Q: What surface does this minibinder cover on its target, the D-alanyl-D-alanine dipeptidase from Eubacteriales?

The target sequence, possibly one domain of the enzyme: MVNSRILDNPIPNMDLPEKWTENGFILSKLVLIDENMGFIIDLQYPKMNFKNTFNKCLVREELLERLKIAQSFLPEGYRFKIYDAWRPIKLQEELYEVYSSLLIEKYNLNALSDSEKEKILSGFISPPVHERDNPPVHTTGGAIDLTIVDPDGNELNMGTAFDEFSDKTHTAYFENTDEIDIKLNRRMLYNSMIKAGFTNLPTEWWHYDYGDKFWAYYNKSKTLYRGVFTKEELNL

The starting binder, 81 residues long: VRLTPEEARRYAEVLRRAIRVVEAKPRLSERDRRVLRKARRLLRKVERGEELTPLEAAIANIILIPGPQYAMVSFLVNQLQ

A: It covers a largely hydrophobic patch formed by target Tyr107, Leu112, Ile120 and Phe124, an acidic loop carrying Asp15 and Glu18, and the region around Asp167 and His170. All structures and binding effects described here are computed rather than measured.

Q: Binder Arg34 forms a salt bridge with target Glu18, and Leu55 rests against target Leu112 and Ile120. What's the binding outcome of R34N with L55Q?

A: A predicted reduction. Asn34 has no steady partner, and Gln55 only grazes target Leu112 and Glu116. Losing either the charge pair or the hydrophobic packing could be responsible. The starting sequence remains the working design.

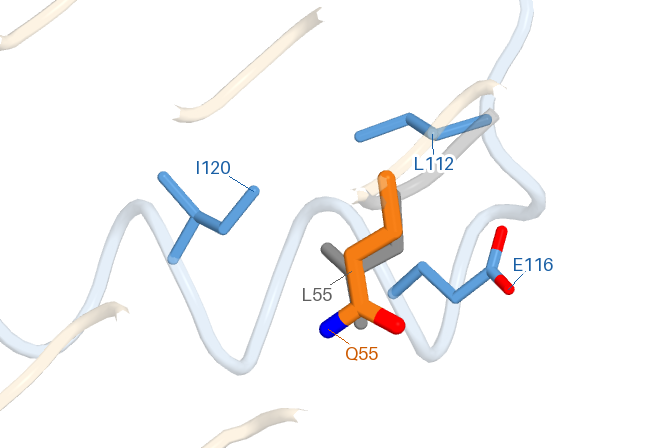
L55Q beside target Leu112, Glu116 and Ile120, with the old side chain gray, the new one orange and target residues blue. The close-ups each come from a single predicted structure, whose polar contacts are dashed; only those that persist from model to model count as bonds in the text.

Q: Binder Arg31 pairs with target Asp15, and Ala58 touches target Leu112. Does the binder bind better with R31E and A58T?

A: No, it is predicted to bind far worse. Thr58 keeps the Leu112 contact, but Glu31 puts a negative charge near target Glu18, which also loses its bridge to binder Arg34. Repulsion is a likely cause, though the replacements aren't tested separately.

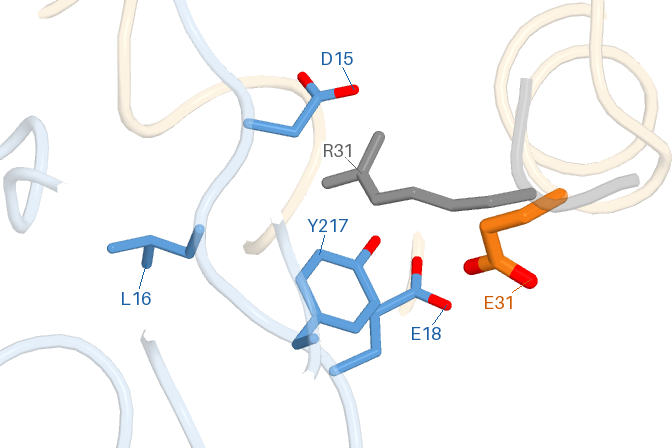
R31E beside target Asp15, Leu16 and Glu18.

Q: Binder Tyr70 hydrogen-bonds to target Asp15, while Leu55 covers target Leu112 and Ile120. Any binding benefit from L55V with Y70E?

A: None. The pair is a severe predicted liability, with no reliable bound arrangement to inspect. Valine may reach the hydrophobic patch poorly, and glutamate may repel the acidic loop.

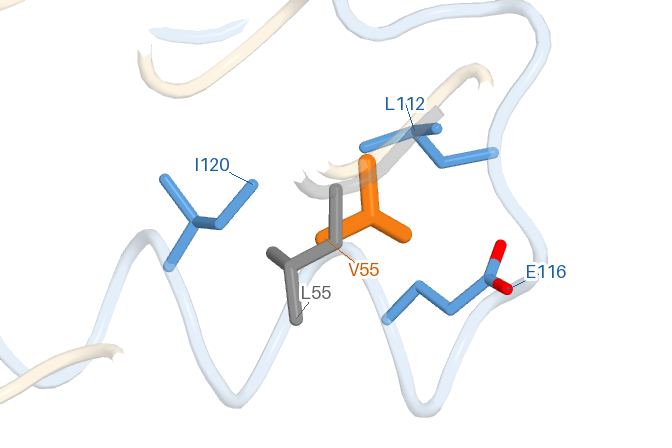
L55V beside target Leu112, Glu116 and Ile120.

Q: Binder Ile59 grazes target Ile120, and Ile62 lies against target Tyr107 and Phe124. Do I59V and I62S reduce the binder's hold?

A: No, the modelled hold becomes firmer, and this mutant becomes the working design. Both new side chains touch the target only lightly. Binder Leu55, Ile65 and Pro66 gain contacts with target Glu116, Lys106 and Tyr107, respectively, while some polar links to the acidic loop disappear. The third helix may settle differently, but the contacts don't clearly explain the gain.

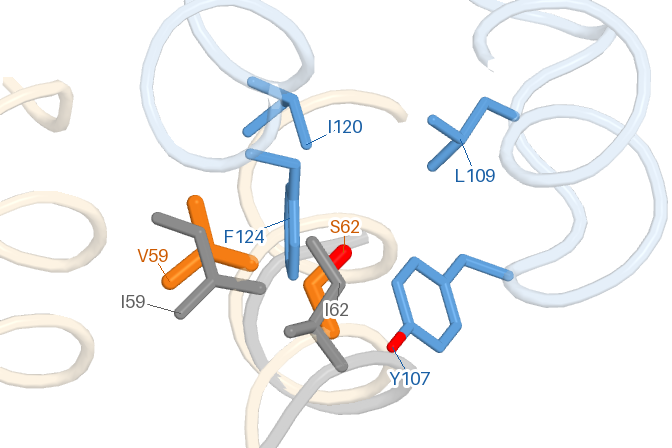
I62S and I59V beside target Tyr107, Leu109, Ile120 and Phe124.

Q: Binder Asn61 hydrogen-bonds to the backbone of target Tyr107, and Met72 nestles among target Gly123, Phe124, His170 and Thr203. Suppose N61K and M72I were introduced. What would happen to binding?

A: It is expected to weaken greatly. Lys61 touches Tyr107 without the hydrogen bond, and Ile72 misses Thr203. The lost bond, a poorer fit of branched isoleucine, or both may be to blame.

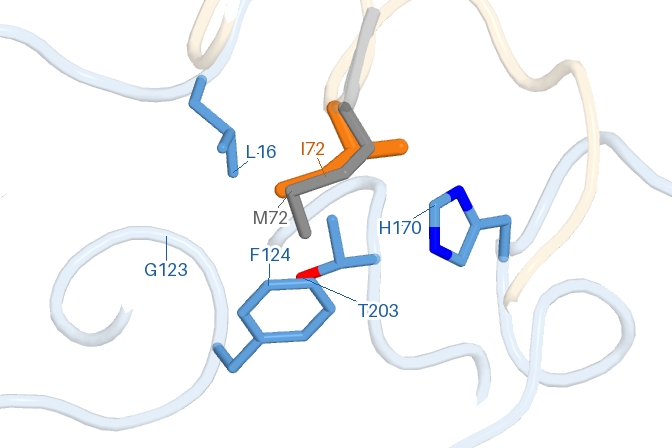
M72I beside target Gly123, Phe124, His170 and Thr203.

Q: Pro66, in the binder's third helix, touches target Tyr107. What's the outcome of P66M?

A: A predicted improvement, carried into the working design. Met66 keeps Tyr107 and also reaches target Phe124 and Asp167, while binder Phe75 gains target Ile120. The long, flexible side chain probably fills space that proline leaves open, and methionine generally sits well against aromatic rings.

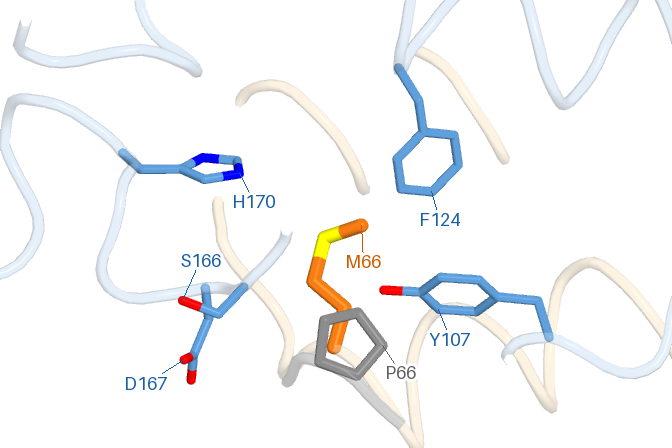
P66M beside target Tyr107, Phe124 and Asp167.

Q: Binder Arg31 now forms salt bridges with target Asp15 and Glu18, and Val59 brushes target Ile120. Is binding better with R31Q and V59P?

A: No, far worse in the prediction, which cannot place the binder with confidence. Glutamine lacks the charge for those bridges, and proline may distort the third helix.

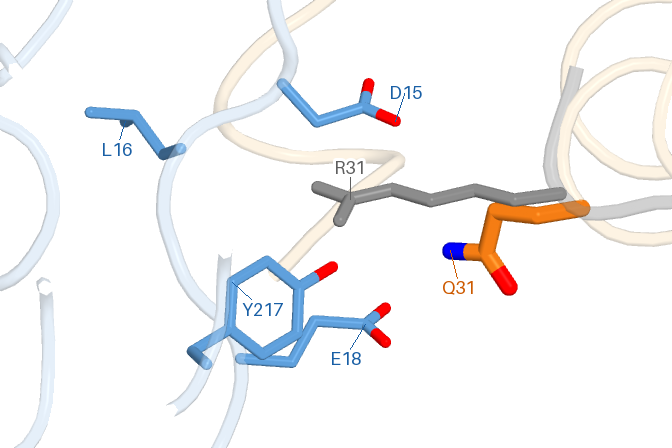
R31Q, laid onto the earlier design's pose, beside target Asp15 and Glu18.

Q: Binder Ala58 sits against target Leu112, and Ser74 hydrogen-bonds to target Asp15. Any benefit from A58Q with S74V?

A: None. They are a large computed liability, and the binder's position becomes uncertain. Glutamine may crowd a spot suited to alanine, and valine has no hydroxyl to offer Asp15.

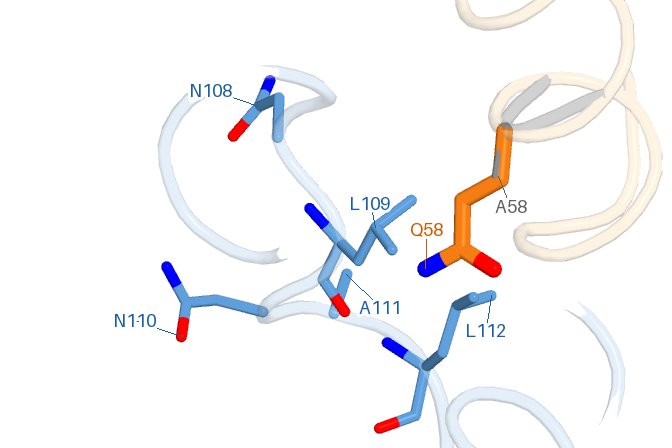
A58Q, laid onto the earlier design's pose, beside target Leu109, Ala111 and Leu112.

Q: Phe75, in the binder's fourth helix, contacts target Leu16, Lys119, Ile120 and Gly123. Does F75I loosen the hold?

A: Yes, the predicted hold is sharply reduced, and no dependable complex emerges. Isoleucine is also hydrophobic, so this lone replacement suggests that the ring's reach and flat shape matter, perhaps for lying over the small glycine.

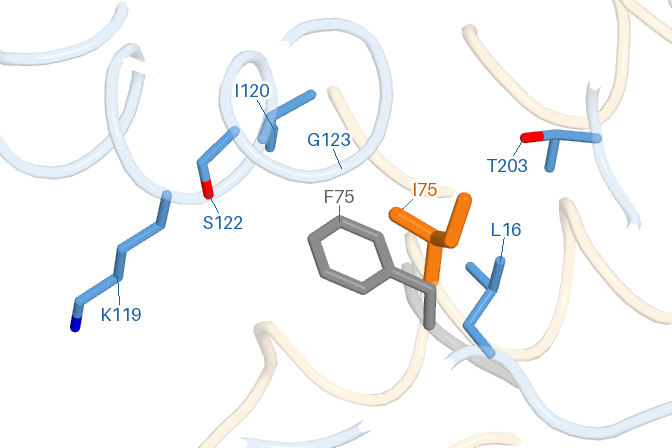
F75I beside target Leu16, Lys119, Ile120 and Gly123.

Q: Binder Leu55 and Leu76 both touch target Ile120, and Leu55 also meets target Leu112 and Glu116. Suppose L55D and L76V were introduced. What then?

A: Predicted binding would fall steeply, with no trustworthy placement. Aspartate would bring a negative charge to hydrophobic residues and a glutamate, while the shorter valine might lose Ile120. Their shares can't be separated.

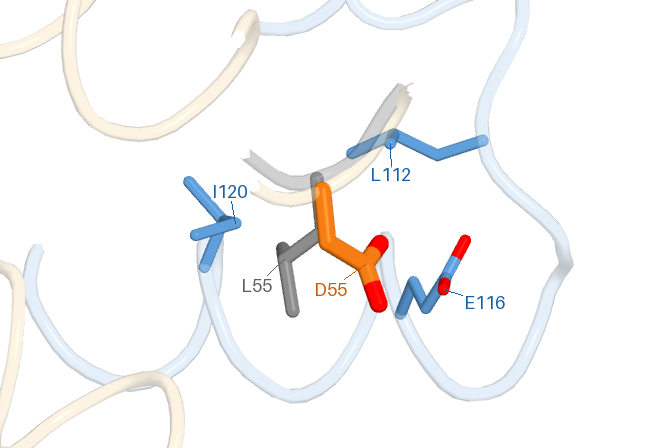
L55D, laid onto the earlier design's pose, beside target Leu112, Glu116 and Ile120.

Q: Binder Gln79 only skims target Lys119 and Ile120. What's the binding outcome of Q79E?

A: A predicted reduction. Glu79 lies against Lys119, but no salt bridge appears despite the opposite charges. The contacts don't explain the loss.

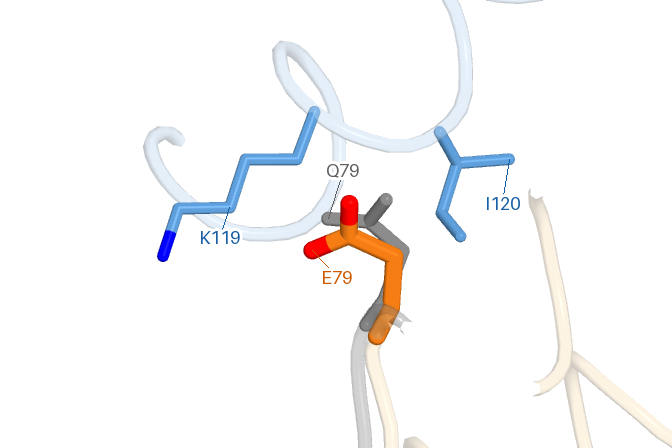
Q79E beside target Lys119 and Ile120.

Q: Binder Val59 has slight contact with target Ile120, and Met72 occupies the site by target Phe124 and His170. Does the binder do better with V59A and M72K?

A: No, computed binding is much worse, and the bound geometry is unresolved. Lysine resembles methionine in length, but its charge is probably costly to tuck into that site. Alanine may contribute too.

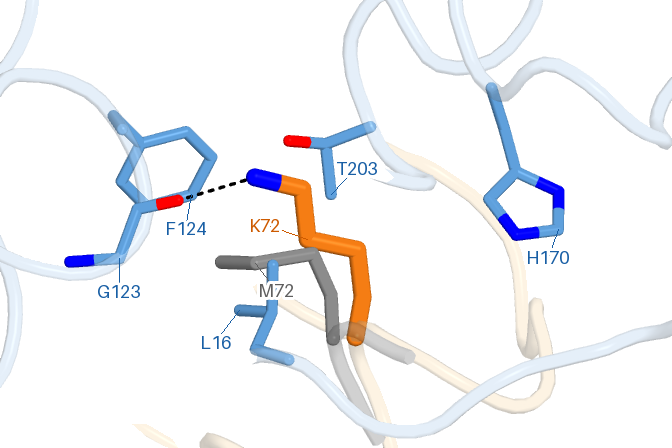
M72K beside target Gly123, Phe124, His170 and Thr203.

Q: Binder Ser62 now touches target Tyr107, and Met72 still meets target Gly123, Phe124, His170 and Thr203. Any benefit from S62G with M72F?

A: None. This mutant carries a heavy predicted penalty. Gly62 hardly reaches Tyr107, and Phe72 loses Gly123. Glycine may destabilize the helix, and a rigid ring may fit less well than methionine.

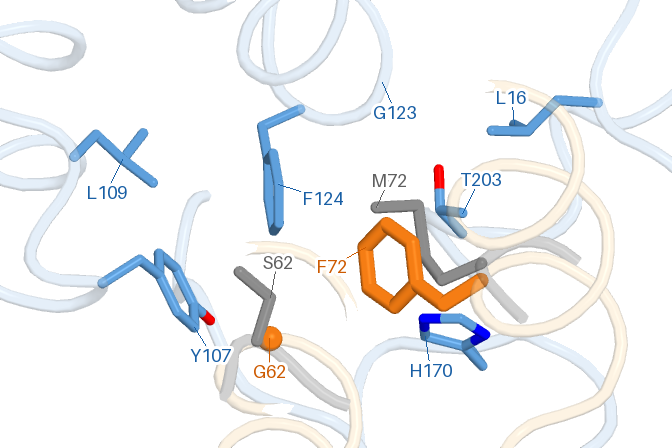
M72F and S62G beside target Tyr107, Gly123, Phe124, His170 and Thr203.

Q: With binder Arg31 bridging to target Asp15 and Glu18, and Ser62 against target Tyr107, do R31L and S62N weaken the hold?

A: Yes, the modelled hold is greatly reduced. Leu31 touches Asp15 but cannot form salt bridges. Asn62 keeps Tyr107, yet binder Asn61 loses its hydrogen bond to that residue's backbone. Every mutant lacking Arg31 fares badly, which suggests its charge matters, though each has a second replacement.

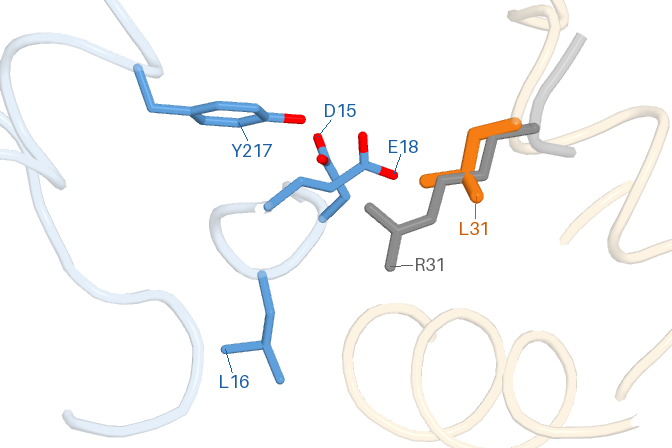
R31L beside target Asp15, Leu16 and Glu18.

Q: Lys25, in a binder loop, has no steady target contact at this point, and Ser62 rests on target Tyr107. Suppose K25M and S62I were introduced. What would happen?

A: Binding is expected to improve, and both join the working design. Met25 reaches target Asn13, Ile62 keeps Tyr107, and binder Pro54 gains target Ala111, although other contacts lapse, including that of binder Met72 with target His170. The new packing may help. Since both removing and restoring Ile62 accompany gains, each alongside another replacement, neither serine nor isoleucine is shown to be preferable.

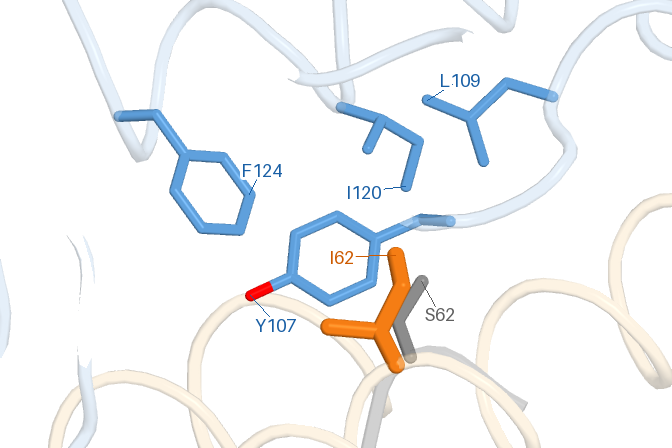
S62I beside target Tyr107, Leu109, Ile120 and Phe124.

Q: Which design is best overall?

A: That last mutant, which differs from the start by K25M, I59V and P66M. It is predicted to bind far better than the starting binder, with a confidently modelled interface.

Its sequence: VRLTPEEARRYAEVLRRAIRVVEAMPRLSERDRRVLRKARRLLRKVERGEELTPLEAAVANIILIMGPQYAMVSFLVNQLQ

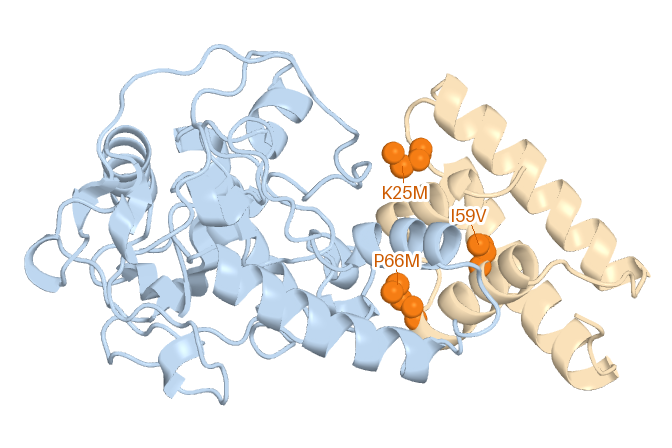
The whole final complex, with the target pale blue, the binder pale orange and side chains that differ from the start as orange spheres.

Q: What does this target want from a binder?

A: The predictions favor well-fitted hydrophobic side chains on the binder's third and fourth helices. The clearest evidence supports Met66 against target Phe124 and Asp167, and aromatic Phe75 against target Leu16, Ile120 and Gly123. Paired replacements also suggest keeping Leu55, small Ala58, flexible Met72 and Leu76 on the hydrophobic patch, with Asn61 bonding to the backbone of target Tyr107.

At the target's acidic loop, they favor the binder's positive Arg31 and the hydrogen-bonding Tyr70 and Ser74, again on paired evidence. They disfavor glutamate at binder position 79 and, less certainly, negative charge at 31, 55 or 70, charged, branched or aromatic side chains at 72, and helix-weakening proline at 59 or glycine at 62.